The target was an integron gene cassette protein from Streptomyces, and the binder was a nanobody (VHH) of 116 residues. The site was a group of β-strands bearing mostly hydrophobic side chains, bordered by a helix and by loops that carried several acidic residues and a tyrosine.

Target sequence: MATYLALFDDSSTPCRIEPSALTPVLQDIWADTVIDPTIRSEARGFTWSFQTSCGSAETYLHTDGTCLYIDAALTDAAQIACIFRDCVPGSIEVIFCDQGYNFDLVITPDTTPAELIGKADALP

Starting nanobody: QLQLVESGGGLVQAGGSMRLSCAASGTDSIRAMGWHRQAPGKQRELVAKILLKRIFYDDSVKGRFTISRDNTKNTVYLQMNSLKVEDTAVYYCAARLPGDDNTDYWGQGTQVTVSS

Predicted starting complex, target first:
């Protein structure tokens, strides 16, 4: 099962995403979203779980608010990554990658999930 | 112009340790830096990488290798402990600049040879 990441750097421009920025958007799309606010590790500072047309999905926010981990099919992960992008100021570069680091891609404010999937599926 | 200079390779006995360094020059910011390796007859593979604040390791080196970065010197290090003959390879420094998609800049490589 693949884990994807959407992340940004806060060293030049301070920025921290709070769970409250993501929760209503995720619940609007996936009404069955279950929240676990328990800090289980640095990477699992806050967790959302839900069912998509591709199966079970889980996404969790690093305690520092700069990295979203996404355990889902690529199609769902790209959608979630774009949601995360929309929470981050446009002047800050957001990166989409897989945990095995087979790719890393810039998500711009104009990037669609379909574009992101297409770039991630392109072979090196 | 970005330049990457690796150092620290050589010959080491199995079970030993070695530290690689890679210094970057020619840029003010780097999105990612790390190490790949290529053993004879094999494809180049990721060893370790720092992407922003996040560290990635290949499963074969987890617990034995540690990547770190000195931002004041634009230098990344790979501390390799408990070395095995299977770690023998040319180790390449790689970097990615802000704004790039899937485009790596490569050093010339440094040979690491682990003898039994």
């Amino acid at each position: 099962m693949a884990t994807y990441l959407a992340l940004f750097d806060d060293s030049s421009t301070p920025c921290r995403i709070e769970p409250s920025a993501l929760t209503p958007v995720l619940q609007d799309i996936w009404a069955d979203t279950v929240i676990d606010p328990t800090i289980r590790s640095e990477a699992r500072g806050f967790t959302w779980s839900f069912q998509t047309s591709c199966g079970s999905a889980e996404t969790y926010l690093h305690t520092d608010g700069t990295c979203l981990y996404i355990d889902a099919a690529l199609t769902d992960a790209a959608q979630i990554a774009c949601i995360f992008r929309d929470c981050v100021p446009g002047s800050i570069e957001v990166i989409f990658c897989d945990q095995g680091y087979n790719f890393d891609l810039v998500i711009t404010p104009d990037t669609t999930p379909a574009e992101l999937i297409g770039k991630a599926d392109a072979l090196p | 112009q970005l330049q990457l200079v690796e150092s620290g390779g050589g010959l080491v006995q199995a079970g030993g340790s070695m530290r690689l360094s890679c210094a970057a020059s020619g840029t003010d910011s780097i999105r990612a830096m790390g190490w790949h390796r290529q053993a004879p007859g094999k494809q180049r593979e990721l060893v370790a990488k720092i992407l922003l604040k996040r560290i990635f390791y290949d499963d074969s080196v987890k617990g034995r290798f540690t990547i770190s970065r000195d931002n004041t010197k634009n230098t990344v290090y790979l501390q390799m402990n408990s070395l095995k003959v299977e770690d023998t390879a040319v180790y390449y420094c790689a970097a990615r600049l802000p704004g790039d998609d899937n485009t790596d800049y490569w050093g010339q490589g440094t040979q690491v040879t682990v003898s039994s």

Every structure and binding outcome described here was computed, not measured. Residues were numbered sequentially along each chain, without an antibody numbering scheme. Each variant was made from the best design so far, called the parent.

The first substitution was R54I, in CDR2. The arginine had touched target Leu7, His62 and Cys67, with a salt bridge to Asp64 and a hydrogen bond to Thr66. In this variant, the predicted interaction with the target was strengthened, and it became the parent. Ile54 gave up the polar bonds and settled against target Leu5 and Cys67. A compact hydrophobic side chain probably suited these strands better than a long, charged one.

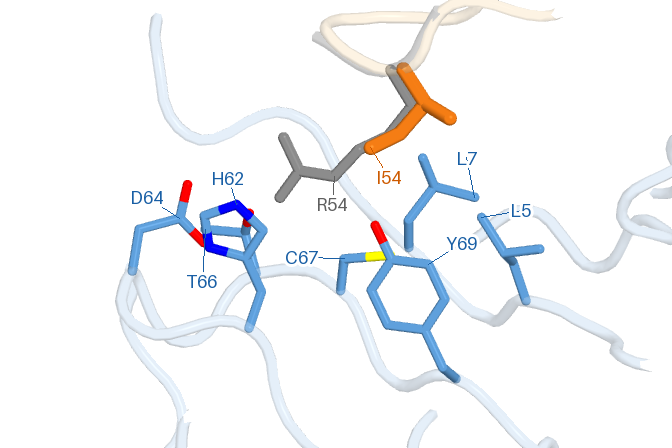
Close-up of R54I, with the old side chain gray, the new one orange, and target residues including Leu5, Leu7, Asp64 and Cys67 blue. These views use one predicted model apiece and draw its polar contacts as dashes; the description keeps to bonds found in a majority of the models.

L51I altered a CDR2 leucine that lay against target Leu7, Cys97 and Tyr101. Our model suggested that it greatly hindered recognition of the target. Of those partners, Ile51 kept only Tyr101. Isoleucine branches closer to the backbone than leucine, which may have kept it from reaching the strands.

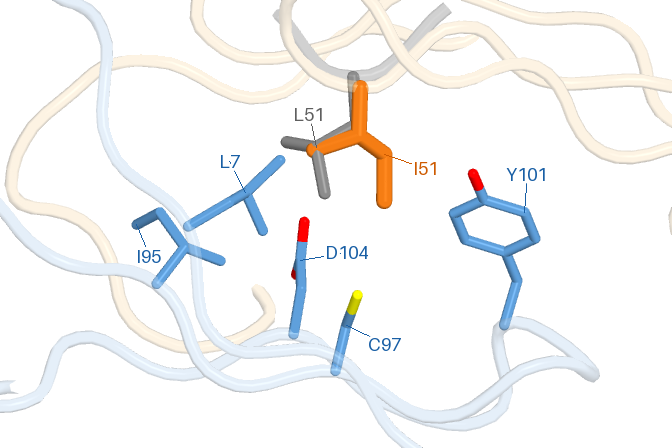
L51I beside target Leu7, Ile95, Cys97 and Tyr101.

L51W+N102Y changed the same leucine along with a CDR3 asparagine, which had touched target Phe103 and Leu123 and hydrogen-bonded to target Asp104, partly backbone to backbone. Versus the parent, the pair was predicted to bind worse. Trp51 met target Leu7, Ile95 and Tyr101, while Tyr102 added contacts with target Leu105 and Lys119 but lost the bonds to Asp104. Extra bulk may have been a poor exchange for those bonds, although either substitution could have been responsible.

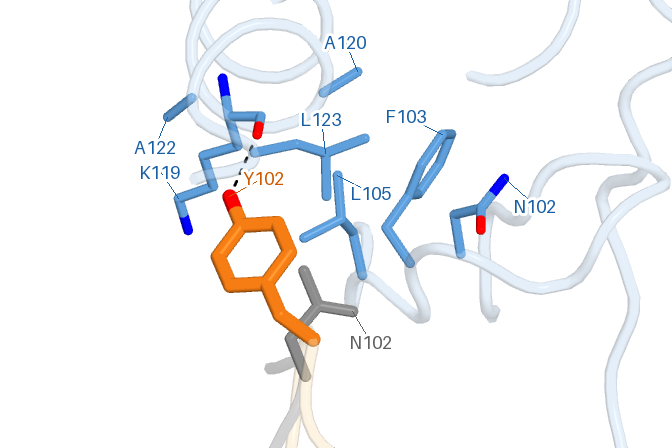
N102Y beside target Phe103, Leu105, Lys119 and Leu123.

K49S+F56H replaced two CDR2 residues that rested on target Tyr101, the phenylalanine also reaching Gln99. Computed binding strength seemed lower than for the parent. Ser49 only grazed target Tyr101, and His56 retained just Gln99. Uncovering the tyrosine was a plausible cause, but the two effects could not be separated.

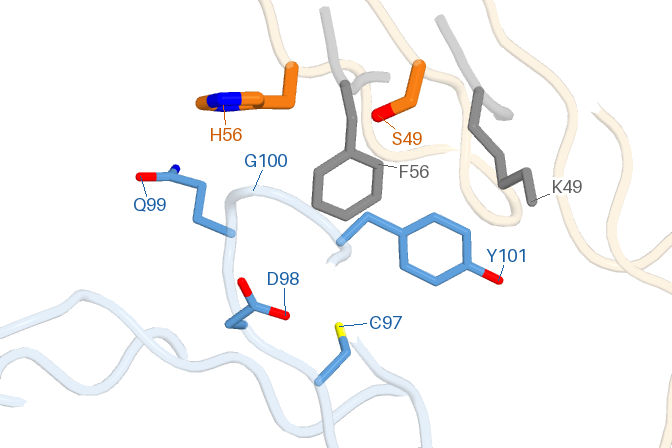
K49S+F56H beside target Cys97, Gln99 and Tyr101.

P98Y replaced a CDR3 proline that scarcely reached target Glu93. With this substitution, the parent was expected to be roughly matched as a binder, and it was kept unchanged. Tyr98 leaned on target Glu93, but contact with a charged loop residue presumably buried little hydrophobic surface.

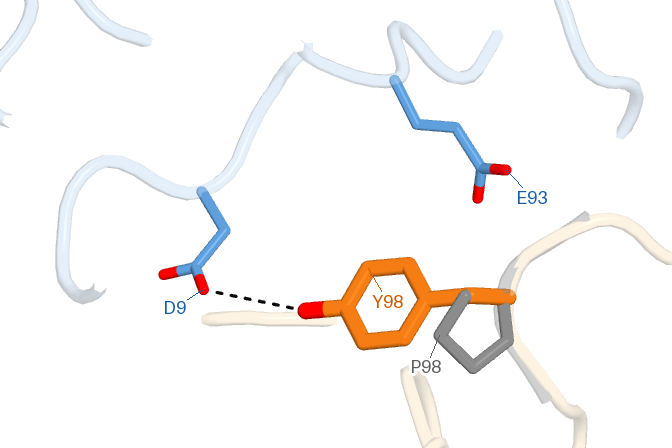
P98Y beside target Asp9 and Glu93.

F56L exchanged the CDR2 ring that touched target Gln99 and Tyr101 for an aliphatic side chain. In this variant, the modelled interaction was weakened. Leu56 held target Tyr101 but not Gln99, and binder Asp101 lost its salt bridge to target Lys119. Leucine probably could not fill the space as the broad, flat ring had.

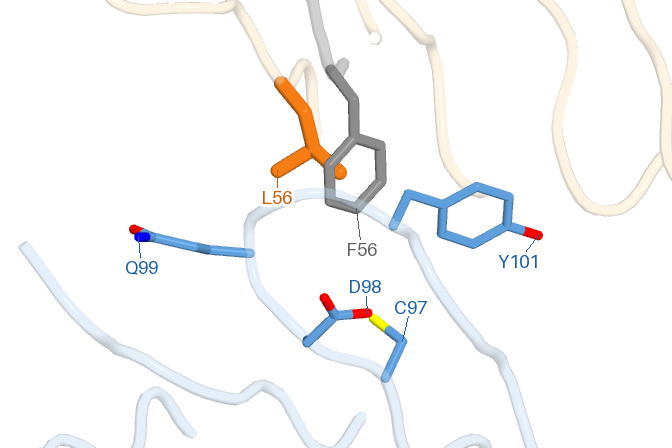
F56L beside target Cys97, Gln99 and Tyr101.

F56Y added a hydroxyl to that same ring beside target Gln99 and Tyr101. The model indicated that this severely hindered recognition. Tyr56 kept only Tyr101, while binder Leu51 and Ile54 left target Leu7 and Leu5, respectively. Accommodating the polar tip may have shifted CDR2 off the hydrophobic strands.

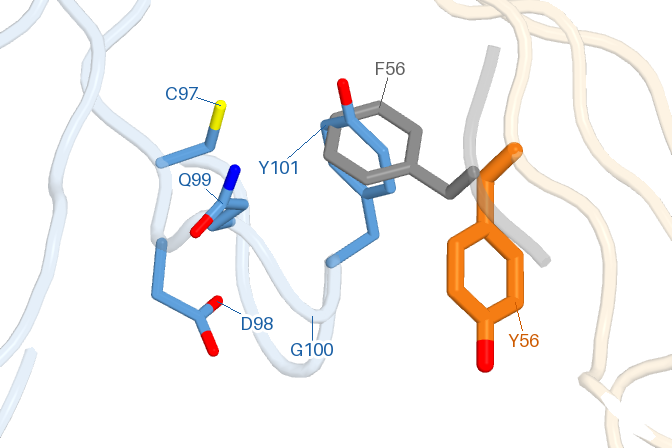
F56Y beside the target segment from Cys97 to Tyr101.

D101L changed a CDR3 aspartate that touched target Leu105, hydrogen-bonded to the Val106 backbone and formed a salt bridge with Lys119. Versus the parent, it was predicted to bind far worse. The variant could not be placed reliably on the target. Leucine is similar in shape to aspartate but has no carboxylate, so the loss of polar bonds was the likely cause.

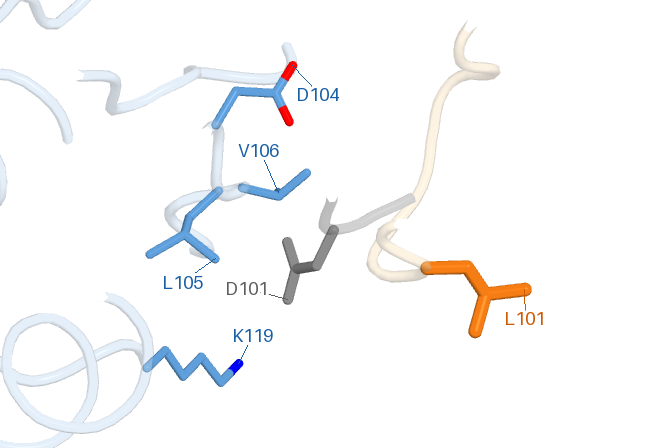
D101L beside target Asp104, Leu105, Val106 and Lys119.

A32K lengthened a CDR1 residue that had only brushed target Tyr101. Predicted binding strength seemed far lower than for the parent. No dependable binding mode emerged, so contacts could not explain the result, though a long, charged side chain may have lacked room.

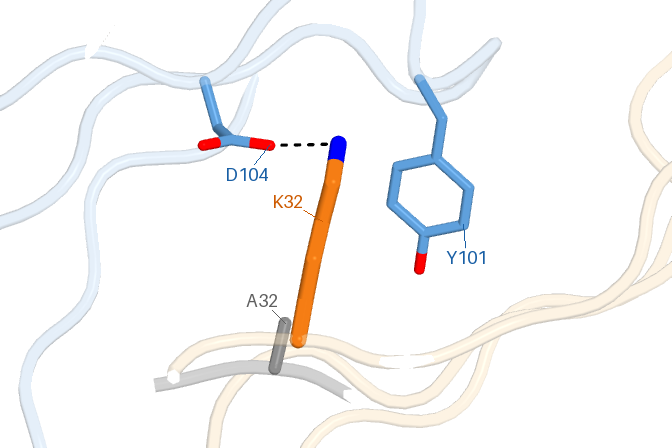
A32K beside target Tyr101 and Asp104.

R31S shortened a CDR1 residue that lay on target Ile95 and formed salt bridges with Glu93 and Asp104. With this substitution, the parent was expected to be outperformed by a wide margin, and the variant replaced it. Ser31 itself hardly met Ile95, but binder Leu51 moved from target Cys97 to Ile95, binder Phe56 reached Cys97, and binder Lys53 paired with target Asp10. Removing the bulky arginine probably let CDR2 seat better, a reminder that a residue with good-looking contacts can still obstruct its neighbours.

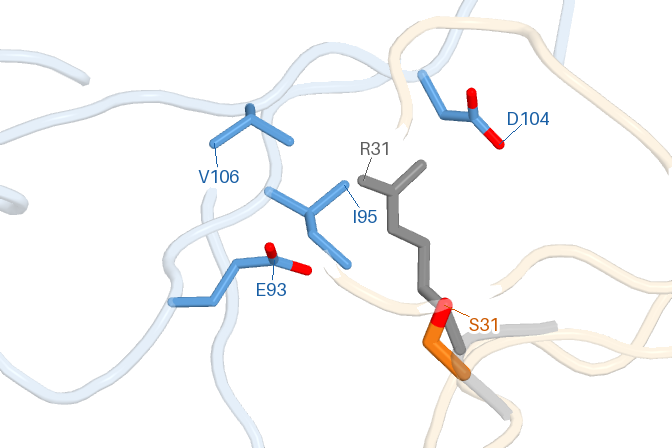
R31S beside target Glu93, Ile95 and Asp104.

On the parent now carrying R31S+R54I, N102T replaced the CDR3 asparagine that touched target Phe103 and Leu123 and hydrogen-bonded to Asp104. The predicted interaction was greatly weakened, and the model found no trustworthy arrangement of the complex. Threonine, shorter and β-branched, probably could not reproduce the amide's bonding to the target backbone.

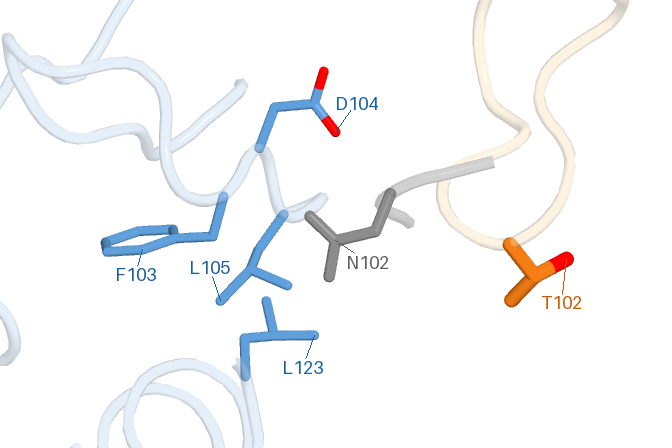
N102T, laid onto the parent's pose, beside target Phe103, Asp104, Leu105 and Leu123.

K53P+R96I removed two positive charges. Lys53 in CDR2 had paired with target Asp10 and Asp64, while Arg96 in CDR3 had paired with target Glu93 and Asp104 and touched Ile95. Our model suggested that the combination strongly hindered recognition, and it left the binder's position uncertain. Lost salt bridges or a proline-distorted loop could each have accounted for this.

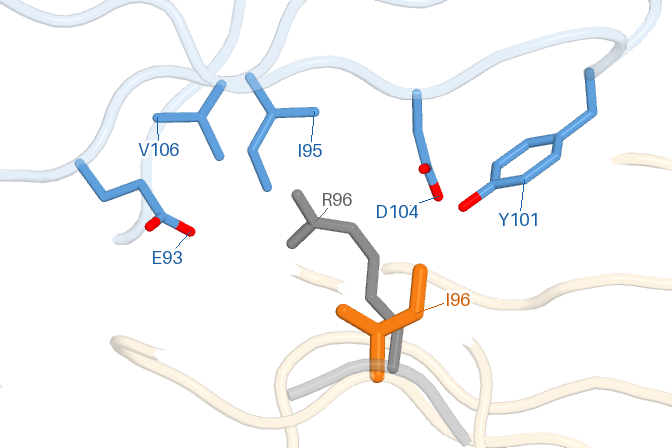
R96I, laid onto the parent's pose, beside target Glu93, Ile95 and Asp104.

F56I replaced the CDR2 phenylalanine, which by now contacted target Leu5, Cys97, Gln99 and Tyr101. Versus the parent, it was computed to bind far worse. Ile56 made only glancing contact with Gln99 and Tyr101, apparently being too short to span the patch.

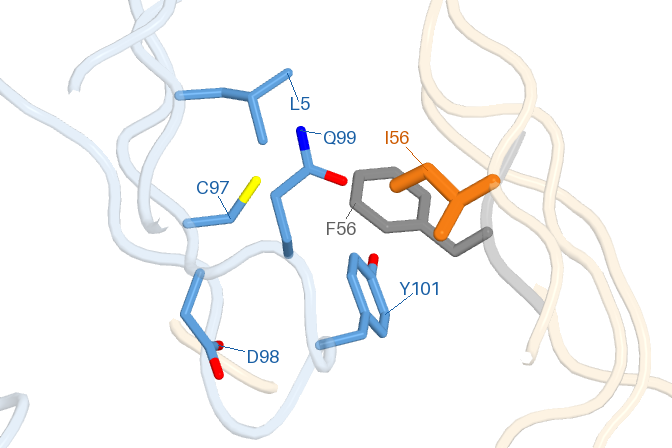
F56I beside target Leu5, Cys97, Gln99 and Tyr101.

F56P put proline in place of the same ring, amid the same target residues. Modelled binding strength seemed far below the parent's, and no reliable placement was found. Proline lacks both the aromatic surface and a backbone NH, so it may have disturbed the nanobody's own strand as well as the interface.

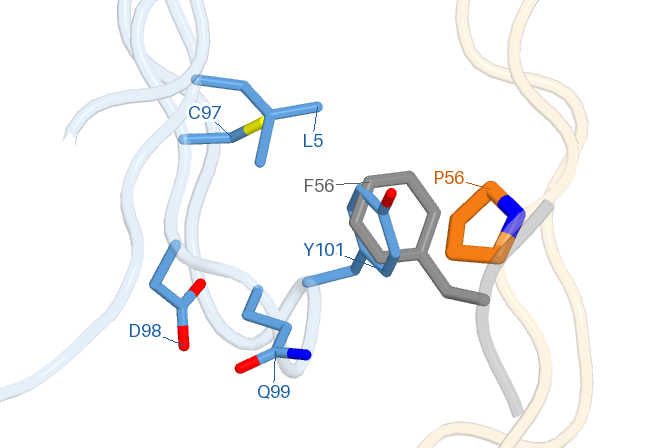
F56P beside target Leu5, Cys97, Gln99 and Tyr101.

L51Y enlarged the CDR2 leucine that now sat among target Leu7, Ile95 and Tyr101. With this substitution, the parent was expected to remain by far the better binder. The geometry of the complex was left unresolved. Together with the isoleucine and tryptophan variants, this suggested a space fitted closely to leucine's shape.

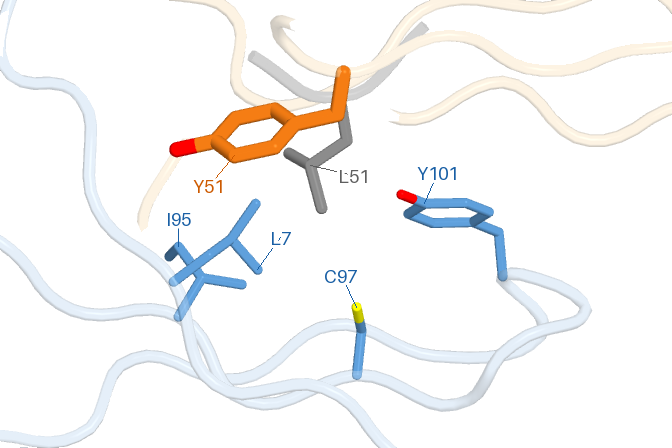
L51Y beside target Leu7, Ile95, Cys97 and Tyr101.

L52F+P98Y changed a CDR2 leucine lying on target Leu7, Phe8 and Asp9, along with the CDR3 proline near target Glu93. The predicted interaction was strengthened, and this variant became the parent. Phe52 kept the leucine's partners and added target Ile95, while Tyr98 rested on target Glu93 and hydrogen-bonded to Asp9. The earlier neutral result for P98Y pointed toward the larger ring at position 52. However, that result came from a different parent and lacked the hydrogen bond, so both substitutions may have contributed.

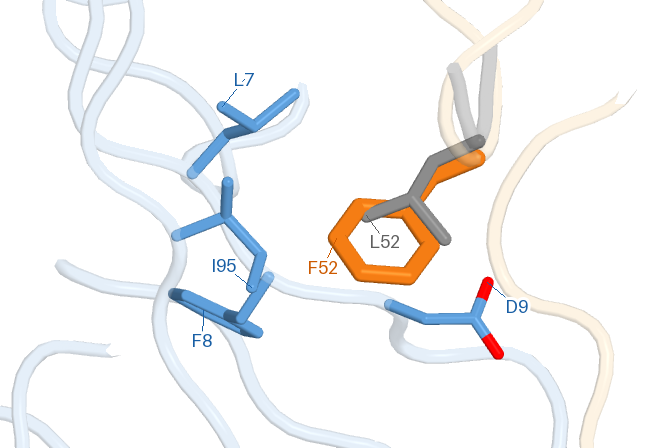
L52F beside target Leu7, Phe8, Asp9 and Ile95.

F52K placed a charge where the new ring touched target Leu7, Phe8, Asp9 and Ile95. The model suggested that it greatly hindered recognition. Lys52 stayed by target Asp9, formed salt bridges with Asp10 and Asp64 and hydrogen-bonded to Thr66, but it abandoned the hydrophobic residues. Binder Lys53 also lost its bridge to Asp10. The new lysine seemed to sacrifice packing only to compete with its neighbour.

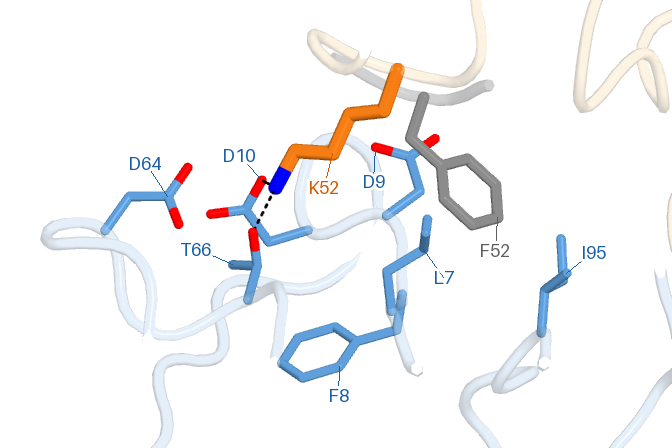
F52K beside target Leu7, Asp9, Asp10, Asp64, Thr66 and Ile95.

N102T was then made in the newer parent, where the asparagine touched target Phe103 and still hydrogen-bonded to Asp104. Versus this parent, it was predicted to bind far worse. Thr102 made no consistent contact with the target, and binder Arg96 slipped off target Ile95. This supported the idea that the asparagine held CDR3 against the target strand.

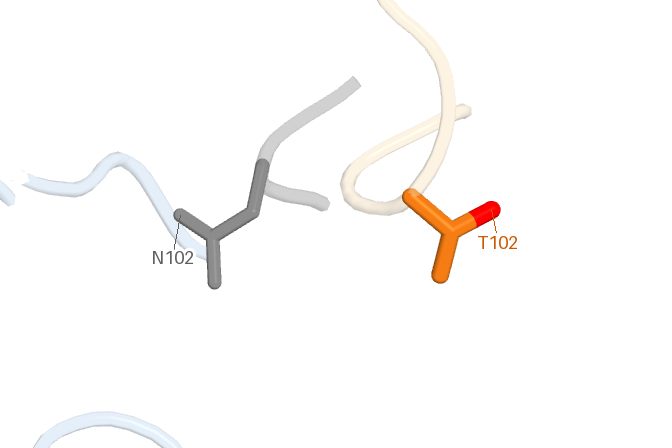
Close-up of N102T, with the parent laid onto the variant's pose.

I54M+N102T combined the replacement of that asparagine with a change to the CDR2 isoleucine that touched target Leu7 and Cys67. Computed binding strength seemed far lower than for the parent. Met54 kept those partners and added target His62, whereas Thr102 again found no stable partner. Since N102T alone had been so damaging, it probably explained the loss, leaving methionine's own effect unknown.

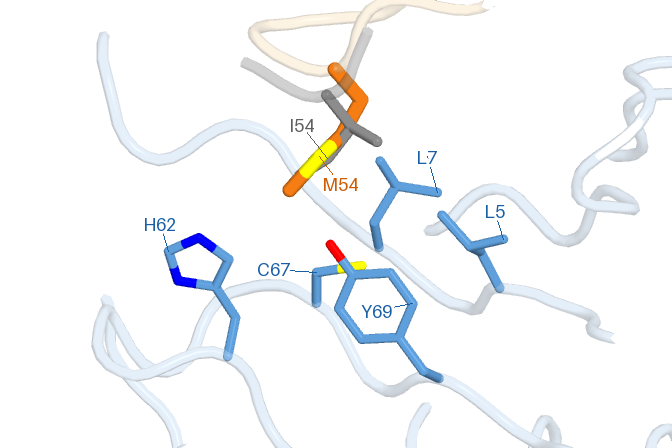
I54M beside target Leu5, Leu7, His62, Cys67 and Tyr69.

The best design overall carried R31S+L52F+R54I+P98Y. Its interface was modelled with confidence, and it was predicted to bind far better than the starting nanobody.

Final sequence: QLQLVESGGGLVQAGGSMRLSCAASGTDSISAMGWHRQAPGKQRELVAKILFKIIFYDDSVKGRFTISRDNTKNTVYLQMNSLKVEDTAVYYCAARLYGDDNTDYWGQGTQVTVSS

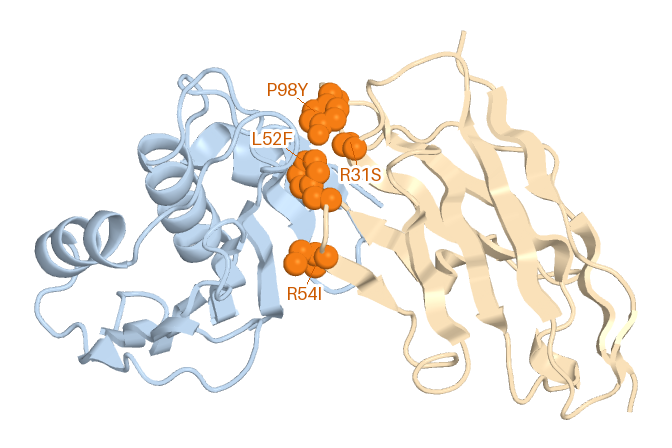
The whole final complex, with the target pale blue, the binder pale orange and the side chains that differ from the start as orange spheres.

The predictions favored a binder whose CDR2 covered the target's hydrophobic strands and Tyr101 with closely fitting nonpolar side chains: leucine at 51, phenylalanine at 52 and 56, and isoleucine at 54. Shape appeared to matter as much as hydrophobicity, because even conservative substitutions at 51 and 56 fared poorly. Around this core, the favored designs kept polar partners for the target's rim. Binder Asn102 bonded to the backbone of target Asp104, binder Asp101 paired with target Lys119, and binder Lys53 and Arg96, tested only together, met acidic residues. A small serine was preferred to arginine at binder position 31, and tyrosine was at least tolerated at 98. The predictions argued against lysine at 32 or 52, a hydrophobic replacement at 101, threonine at 102, and trading core packing for extra salt bridges.